Mutating a minibinder against phosphoenolpyruvate guanylyltransferase

The surface covered by the binder consisted mainly of an exposed β-strand, a neighbouring helix and the loop joining them. It belonged to phosphoenolpyruvate guanylyltransferase from Chloroflexota, and the binder was an 86-residue protein rich in strands. All structures and binding effects described here came from computation, not measurement.

Target sequence: MVDESSIVPIIPMKPLADCKTRLSRTLTAEERGDLVIGMLRRVIMAIKGASIEVFWVVGGDWRIRNLTRNFDGLWMEDFGRNLNDTLDKSFDRASERGYGSMYLPGDLPFLKPSDITSMLRSAGQGRNLVLAPARRDSGTNGILIPPKLAFKPELGNRSFTKHLSQAGKLGISVAICYSEGLGFDLDITEDLEFFQQREPGLLDRLTPHKPANAATEFPNLRGEGDPTAI

Starting binder: SNILTITIVYDGKTIIITIDDDNSVIINDDGSSTVSSDDGSKIVVSVDDKNKVTAIVYDKDGNEIIKLEIIKDPKTGKYILSEPEV

Backbone model:
Amino acid sequence: MVDESSIVPIIPMKPLADCKTRLSRTLTAEERGDLVIGMLRRVIMAIKGASIEVFWVVGGDWRIRNLTRNFDGLWMEDFGRNLNDTLDKSFDRASERGYGSMYLPGDLPFLKPSDITSMLRSAGQGRNLVLAPARRDSGTNGILIPPKLAFKPELGNRSFTKHLSQAGKLGISVAICYSEGLGFDLDITEDLEFFQQREPGLLDRLTPHKPANAATEFPNLRGEGDPTAI
Amino acid sequence: SNILTITIVYDGKTIIITIDDDNSVIINDDGSSTVSSDDGSKIVVSVDDKNKVTAIVYDKDGNEIIKLEIIKDPKTGKYILSEPEV
Repeated sequence: MVDESSIVPIIPMKPLADCKTRLSRTLTAEERGDLVIGMLRRVIMAIKGASIEVFWVVGGDWRIRNLTRNFDGLWMEDFGRNLNDTLDKSFDRASERGYGSMYLPGDLPFLKPSDITSMLRSAGQGRNLVLAPARRDSGTNGILIPPKLAFKPELGNRSFTKHLSQAGKLGISVAICYSEGLGFDLDITEDLEFFQQREPGLLDRLTPHKPANAATEFPNLRGEGDPTAI
Repeated sequence: SNILTITIVYDGKTIIITIDDDNSVIINDDGSSTVSSDDGSKIVVSVDDKNKVTAIVYDKDGNEIIKLEIIKDPKTGKYILSEPEV
């Protein structure tokens, strides 16, 4: 049976200073760090909302570690040479403990508990590899490997195509789950603009290092929508 | 077993493509090749005369958001699952 107790979500992270550098013309380093933390919090909340108690965050820095531990996750140092090596080592660690693995990136701001539950249900009692394609560039924003199924991550350029090819060569059944929550990763300025349209004011709340509206006053400062962290 | 299943899940809808030991293709239990949502989005599956399966997910605006091809090798039971972009 593949359910919330047999699968470990695994979220690889870089140190905040190294994240979302393609947004550097739009956001300061502090704002990018706040955004990344906010998105990771949303991914973790989706996992917890799907009733998964055990999840792993691999890599990052002290803010990522603290967030992970605040949600009772296990934080691990990243000893991998690259993302695929990190994930392969993490999948092996889960397998050694009798678990399957669920790779999720930390930058899925619209991820919902129902997306996680859909992937779990789609595993077909452990028969199916589950893949969640990204909306663009033939990317992959989710990989569920049931217990005892062998599969290697091939993230990077056109990874969904590569993962499909591997599944075919191995002769294993596949479930493909697509949703806005799984398909939308936030990486470039256009994504940030779309995010702001969907959730007006949320970016300001996620990036509290921006100057507050100077018009507010104490004690009637009720700056709802002013810079408040999420 | 040699039974291959490819499942596609979109917007709470599911289509299941089963290719059995004889390379017979079964689309859901009832043979329906289309699963539609109220907003016009849909998953469409077709099989050509060479047993190549094509599955397409259309969003509510008619855009193809996923397109897959499945070709099972009758000699080995292995298969090619690809995106027919190029």

At the outset, binder Thr5, Thr7 and Val9 made backbone hydrogen bonds along the target strand from Val174 to Tyr178. Binder Tyr10, Ile65 and Ile66 gathered around target Tyr178, while Leu68, Lys78, Tyr79, Leu81 and Glu83 faced the target helix spanning Phe160 to Lys169. Below, every residue numbered above 86 is the target's, and all mutations are in the binder. Each mutant was built from and compared with the template, the best design up to that point.

1. With Lys78 to Arg and Tyr79 to Glu, both in binder strand 8, predicted affinity fell far below that of the starting template. Lys78 had hydrogen-bonded to the backbone of target Lys169, and Tyr79 had nestled against Ala167, Gly168, Gly171 and Ile172. Both replacements merely grazed the target. Glycines leave a shallow surface that probably suited a flat ring better than a carboxylate. Binder Glu83 gained a salt bridge to Arg158 but lost Phe160 and Thr161.

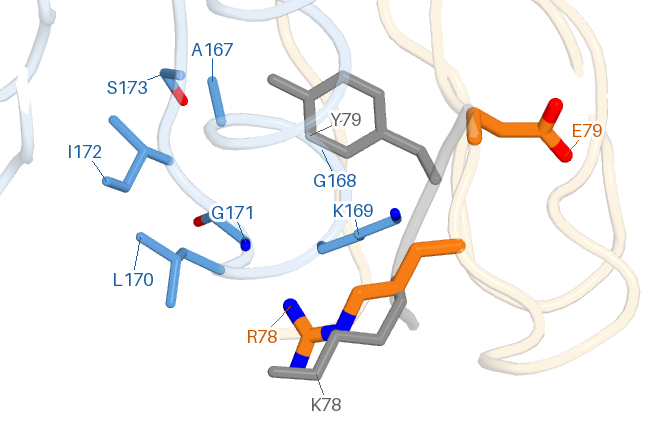
Tyr79 to Glu and Lys78 to Arg beside target Ala167 through Ser173, with old side chains gray, new ones orange and target residues blue. Dashes in these pictures mark polar contacts in a single prediction; the text follows the consensus of the predictions, so the two can differ.

2. When the binder took on Leu4 to Asn, Glu83 to Gln and Glu85 to Gly, the result was a large predicted loss of binding. The complex could not be modelled reliably, so the new contacts were unknown. Leu4, in strand 1, had rested on target Ser173. Of the two loop residues, Glu83 had hydrogen-bonded to Ser138 and Thr161, while Glu85 had no lasting contact. No single mutation could be blamed.

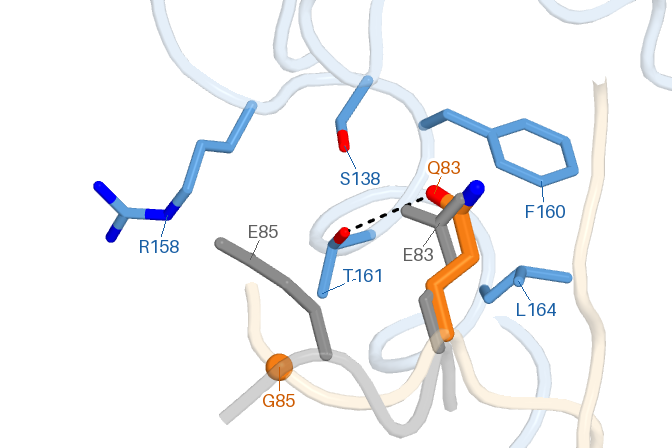
Glu83 to Gln and Glu85 to Gly, with target Ser138, Arg158, Phe160 and Thr161.

3. All told, the mutant with Tyr10 to Leu, Leu68 to Phe and Tyr79 to Asp was predicted to bind more weakly. Leu10 still met target Tyr178, and Phe68, in strand 7, kept Ile176 while exchanging Phe160 for Leu164. Asp79 only brushed Gly168, and binder Lys78 lost its hydrogen bond. Again an acid had failed to cover the tyrosine's site, a plausible contributor to the decline.

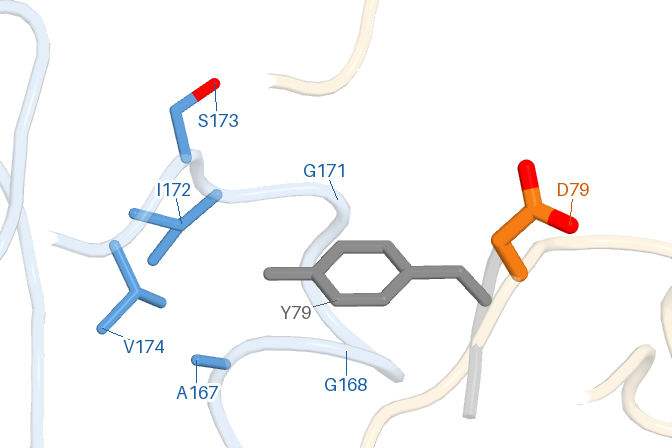
Tyr79 to Asp, with target Ala167, Gly168, Gly171 and Ile172.

4. Tyr10 to Trp with Lys78 to Leu was probably far looser than the template, by prediction. Trp10 stayed against target Tyr178. Leu78, whose side chain cannot donate a hydrogen bond, only skimmed the end of the helix, and neighbouring Tyr79 lost its contacts with Gly168 and Gly171. This suggested a loosened strand 8, although the bulkier tryptophan could also have mattered.

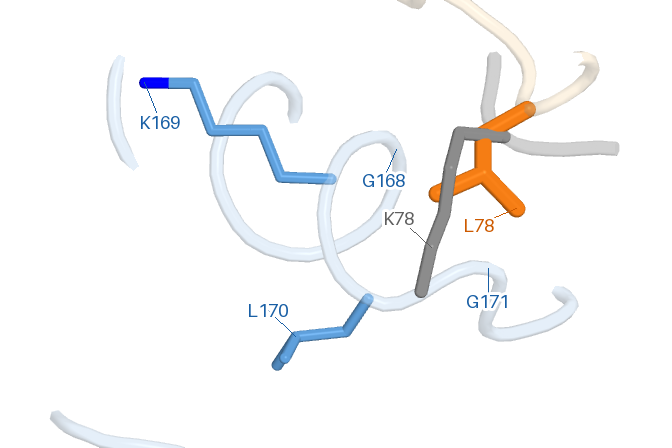
Lys78 to Leu, with target Gly168 through Gly171.

5. The predicted affinity conferred by Ile65 to Leu and Leu68 to Ile exceeded that of the template. Both lay in strand 7. Leu65 kept target Tyr178, while Ile68 kept Ile176 and touched Leu164 in place of Phe160. In strand 1, Leu4 gained Ile172 and Ile6 gained Val174, although Tyr79 let go of Gly171 and Ile172. Reshaping these hydrophobic side chains may have seated the binder's sheet better. This mutant became the template.

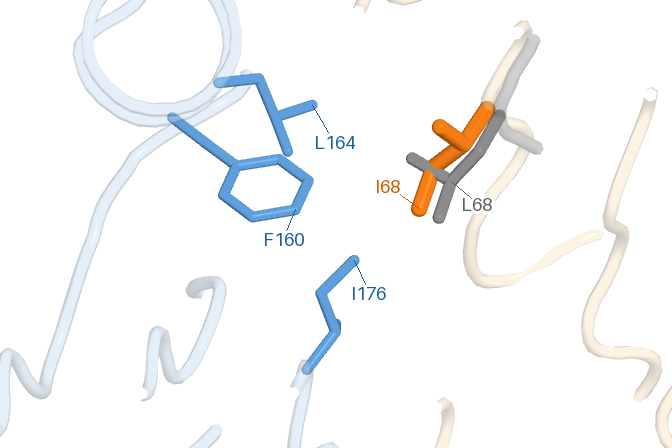
Leu68 to Ile, with target Phe160, Leu164 and Ile176.

6. With Thr5 to Ile and Asp20 to Lys, predicted affinity roughly matched that of the template. Ile5 gave up threonine's side-chain hydrogen bond to target Ser173, kept the backbone bonds to Ser173 and Val174, and leaned against Arg127. Binder Leu4 lost Ser173, and position 20, in strand 2, stayed clear of the target. The gains and losses apparently balanced, and neither mutation was adopted at this step.

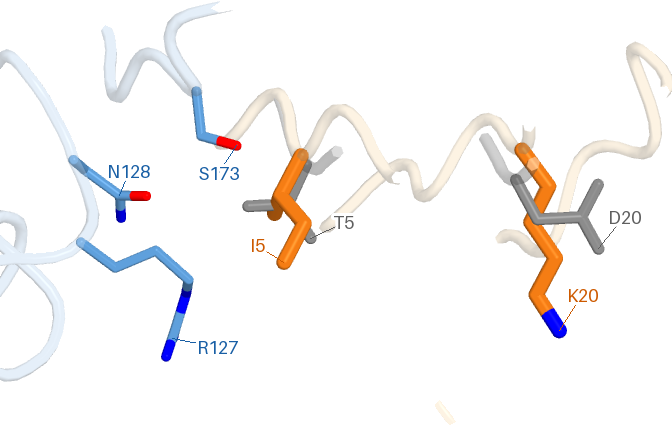
Thr5 to Ile and Asp20 to Lys, with target Arg127, Asn128 and Ser173.

7. When the binder took on Thr5 to Ile, Asp20 to Lys and Ile66 to Leu, the result was a predicted improvement in binding. Positions 5 and 20 behaved as in mutant 6, so the comparison singled out Leu66, at least alongside those two. Ile66, in strand 7, had touched target Pro133 and Tyr178; Leu66 touched Phe160 and Tyr178. Leucine branches farther from the backbone, which probably helped it lie against both aromatic rings. All three mutations entered the template.

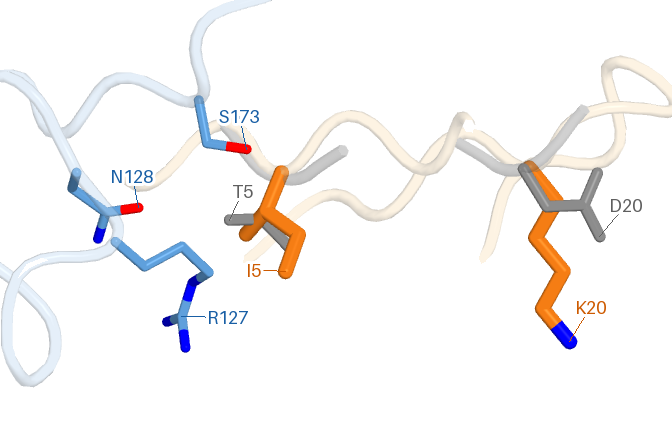
Thr5 to Ile and Asp20 to Lys, shown with target Arg127, Asn128 and Ser173.

8. Overall, the mutant with Ser36 to Ile and Val57 to Ile was predicted to bind more weakly. Position 36, in strand 4, remained off the interface, while the longer Ile57 reached from strand 6 to target Tyr178. Meanwhile binder Leu4 lost Gly171 and Ile172, and Ile5 lost Arg127. The added contact thus came with a loosening at the other end of the paired strands, for no evident reason.

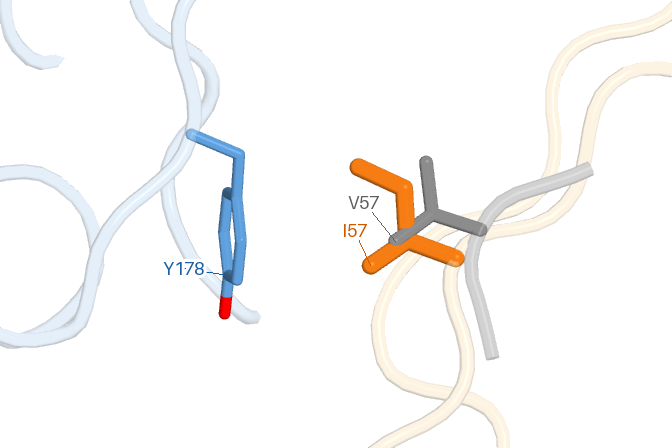
Val57 to Ile, with target Tyr178.

9. The combination of Ile3 to Pro, Asp48 to Glu and Val57 to Ile was probably looser than the template, as modelled. Pro3, in the loop before strand 1, grazed target Ser173 as isoleucine had. Glu48, in strand 5, was off the interface, and Ile57 again reached Tyr178. Binder Leu4 again left Gly171 and Ile172, and Ile6 left Val174, which hinted at an indirect effect on strand 1.

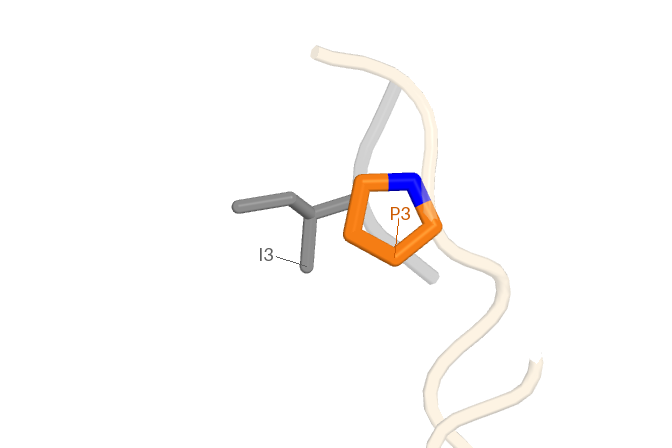
Ile3 to Pro, with no target residue near enough to draw.

10. The computed affinity conferred by Ile6 to Leu, Leu65 to Glu and Leu81 to Tyr trailed that of the template by a wide margin. Yet each replacement added contacts: Leu6 reached target Ile176, Glu65 hydrogen-bonded to Tyr178, and Tyr81, in strand 8, spread beyond Leu164 to Gly168 and Val174. Binder Leu4 lost Gly171 and Ile172. Stripping water from a carboxylate, or crowding the helix with a ring, may have cost more than the new contacts returned.

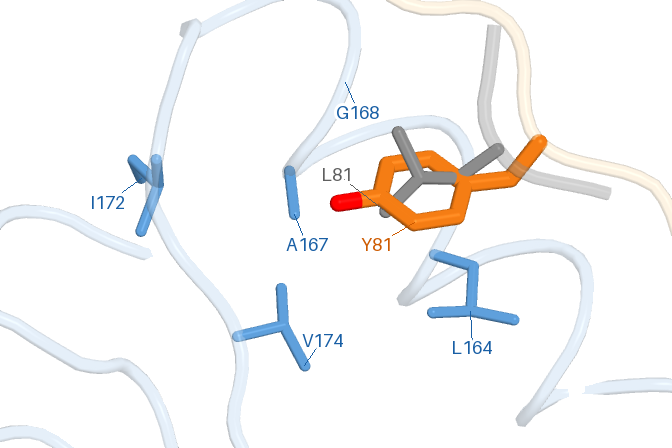
Leu81 to Tyr, with target Leu164, Gly168 and Val174.

11. With Asp11 to Glu, Ser46 to Lys and Val57 to Ile, predicted affinity was about level with the template's. Loop residue 11 grazed target Tyr178 either way, and position 46, in strand 5, stayed away. Ile57 met Tyr178, and binder Ile8 picked up Ile176. Ile57 was therefore tolerable in this company, which cast suspicion on its partners in mutants 8 and 9.

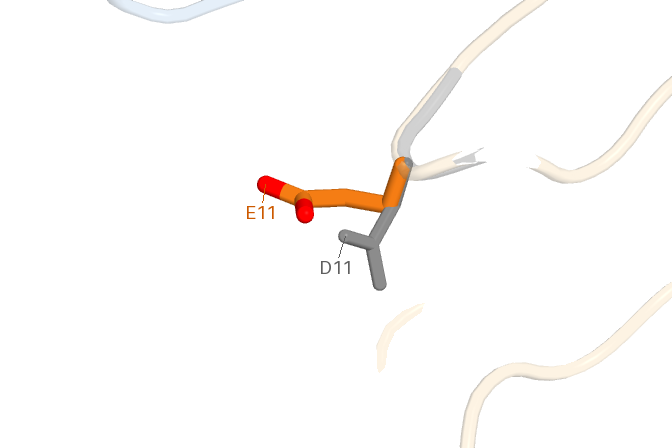
Asp11 to Glu, with no target residue within drawing range.

12. When the binder took on Ile3 to Pro and Asp39 to Asn, the result was essentially no change in predicted binding. Both sat in loops, position 3 just brushing target Ser173 and position 39 making no lasting contact. Binder Ile68, which touched Phe160 in the current template, lost that contact without apparent cost.

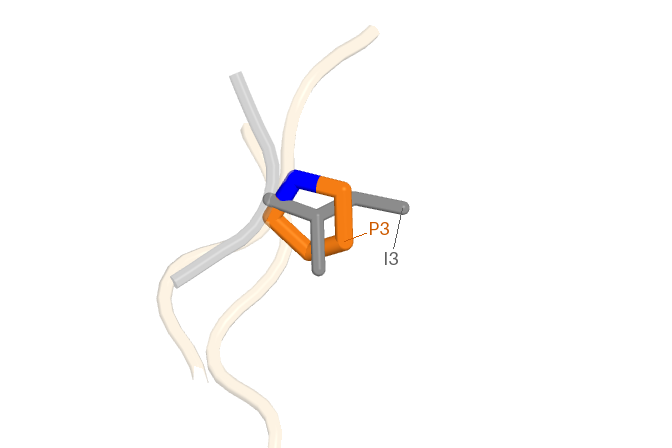
Ile3 to Pro, drawn without target residues because none was close enough.

13. On balance, the mutant with Asp39 to Asn, Val53 to Ile and Tyr58 to Lys was predicted to bind much as the template did. Neither the loop position nor the two in strand 6 engaged the target, before or after. Binder Lys78 regained its hydrogen bond to Lys169, while Ile6 lost Val174 and Tyr79 lost Gly168. Individual contacts could evidently come and go with little net effect.

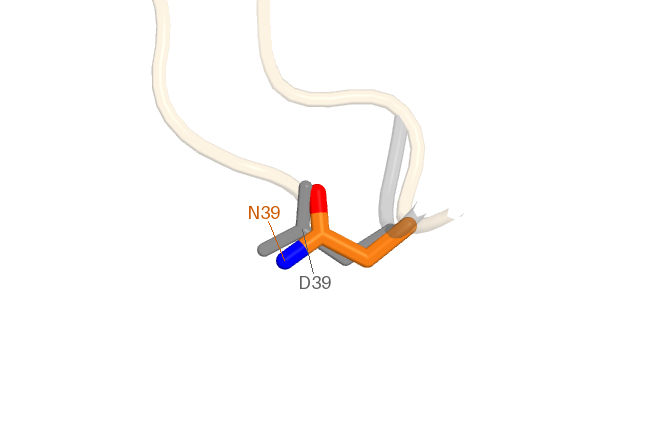
Asp39 to Asn, with no target residue near enough to show.

14. Asp11 to Glu with Lys13 to Val was probably looser than the template, according to the prediction. Glu11 lightly touched target Tyr178 and Glu180, while position 13, in strand 2, stayed off the interface. Binder Ile8 gained Ile176 and Tyr79 lost Gly168. Repulsion from Glu180 was conceivable with the nearby lysine gone, but Glu11 had been tolerated in mutant 11, and the contacts did not settle the cause.

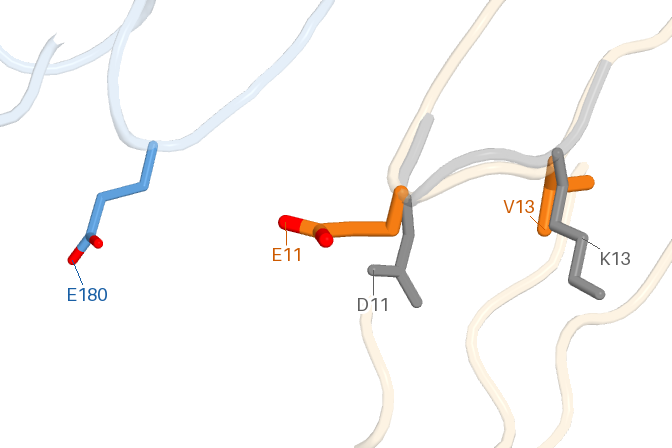
Asp11 to Glu and Lys13 to Val, with target Glu180.

15. The predicted affinity conferred by Leu4 to Ala, Ile5 to Met and Leu65 to Val fell far short of the template's. Ala4 no longer reached target Gly171 or Ile172. Met5 lost Arg127 and the backbone bonds to Ser173 and Val174, whereas Val65 kept Tyr178. Binder Ile6, Leu66 and Tyr79 also lost contacts, and a salt bridge from Glu83 to Arg158 did not compensate. The start of strand 1 seemed to have peeled away, perhaps for want of leucine's bulk and a β-branched neighbour.

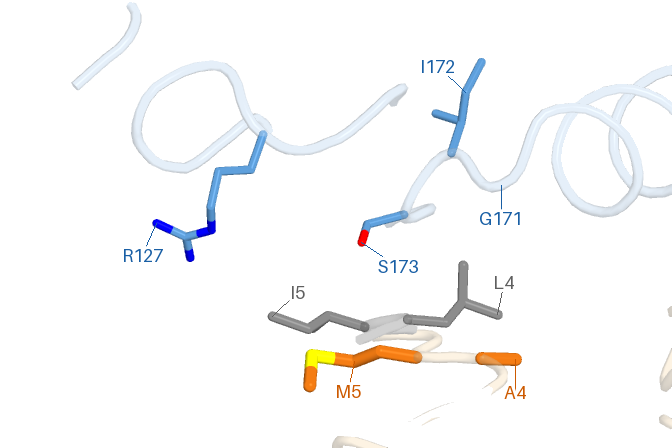
Ile5 to Met and Leu4 to Ala, with target Arg127, Gly171, Ile172 and Ser173.

16. With Ile5 to Thr and Asp48 to Glu, predicted affinity decreased relative to the template. Thr5 recovered its side-chain hydrogen bond to target Ser173 but gave up Arg127. Binder Leu4 shifted from Gly171 and Ile172 to Ser173, and Ile6 lost Val174. Threonine and isoleucine had looked comparable in mutant 6, so Glu48, shared with mutant 9, was also suspect, despite making no lasting target contact.

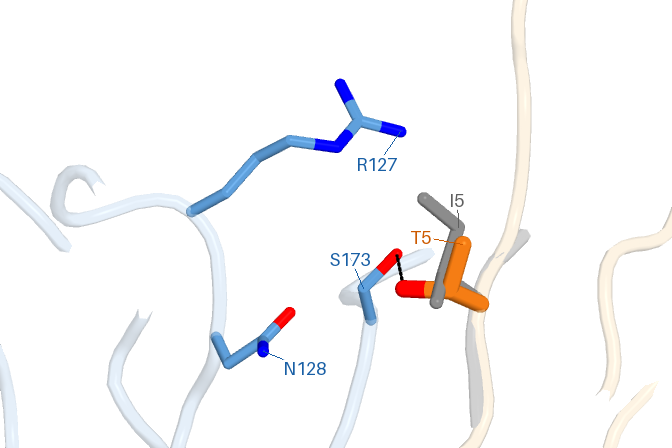
Ile5 to Thr, with target Arg127, Asn128 and Ser173.

17. When the binder took on Ile3 to Pro, Leu65 to Ile and Glu83 to Gln, predicted binding hardly changed. Pro3 grazed target Ser173, and Ile65 kept Tyr178. Gln83 preserved the hydrogen bonds to Ser138 and Thr161 and the contact with Phe160. This site apparently needed a hydrogen-bonding group rather than a charge, making Gln83 an unlikely sole cause of the loss in mutant 2.

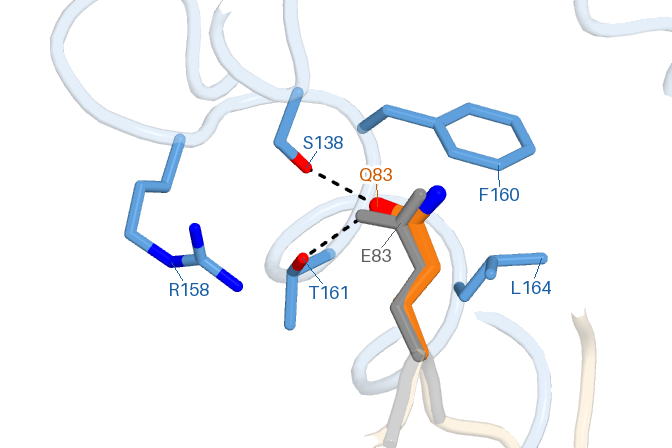
Glu83 to Gln, with target Ser138, Phe160 and Thr161.

18. Taken together, Leu65 to Phe, Ile68 to Lys and Leu81 to Glu gave a mutant predicted to bind far more weakly. No trustworthy arrangement of the complex emerged. In the template, Leu65 had met target Tyr178, Ile68 had met Phe160 and Ile176, and Leu81 had met Leu164. Placing charges against that hydrophobic patch was a likely cause, though the larger Phe65 could not be cleared.

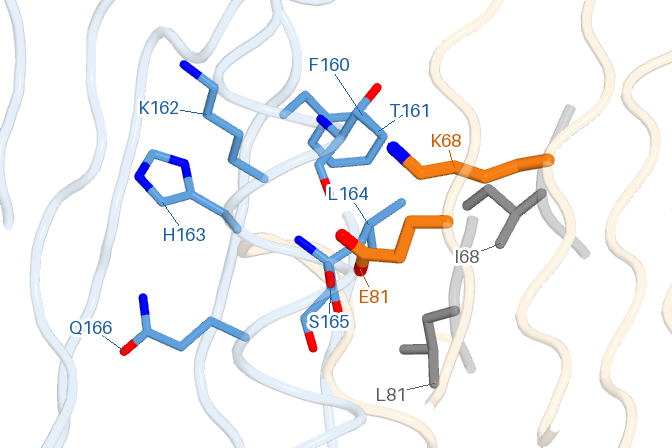
Ile68 to Lys and Leu81 to Glu, with the mutant laid onto the template's pose beside target Phe160 through Gln166.

The best design overall was mutant 7, which carried Thr5 to Ile, Asp20 to Lys, Ile65 to Leu, Ile66 to Leu and Leu68 to Ile. It was predicted to bind better than the starting design, and its interface was modelled with confidence.

Final binder: SNILIITIVYDGKTIIITIKDDNSVIINDDGSSTVSSDDGSKIVVSVDDKNKVTAIVYDKDGNELLKIEIIKDPKTGKYILSEPEV

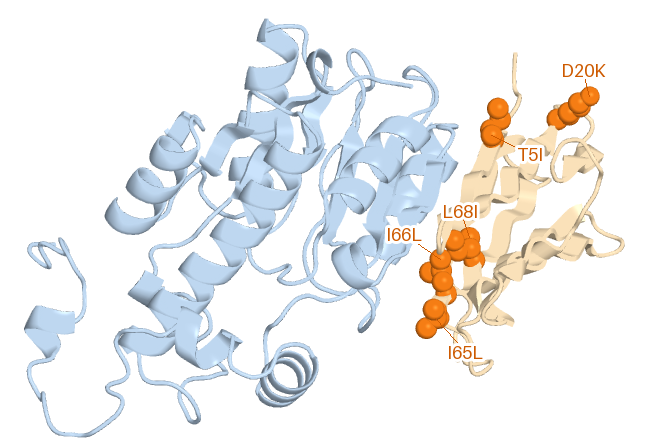
The whole final complex, with the target pale blue, the binder pale orange and side chains that differ from the start as orange spheres.

The predictions favored a binder that paired with the target's exposed strand through the backbones of positions 5, 7 and 9. The β-branched Ile, Thr and Val served there, and Leu4 and Ile6 added hydrophobic cover over target Gly171, Ile172 and Val174. They also favored medium-sized aliphatic side chains facing the hydrophobic patch: Leu or Ile at 65 beside Tyr10 on target Tyr178, Leu66 against Phe160 and Tyr178, Ile68 against Phe160 and Ile176, and Leu81 against Leu164. At the rim, they favored keeping Lys78 and Tyr79 by the end of the helix, and Glu or Gln at 83 to hydrogen-bond with target Ser138 and Thr161.

The changes to avoid, each seen only alongside other mutations, were charges at binder positions 65, 68 and 81, acids at 79, large rings at 65, 68 or 81, and a small or polar residue at 4. Extra contacts, including the salt bridge to target Arg158, were no guarantee of better predicted binding.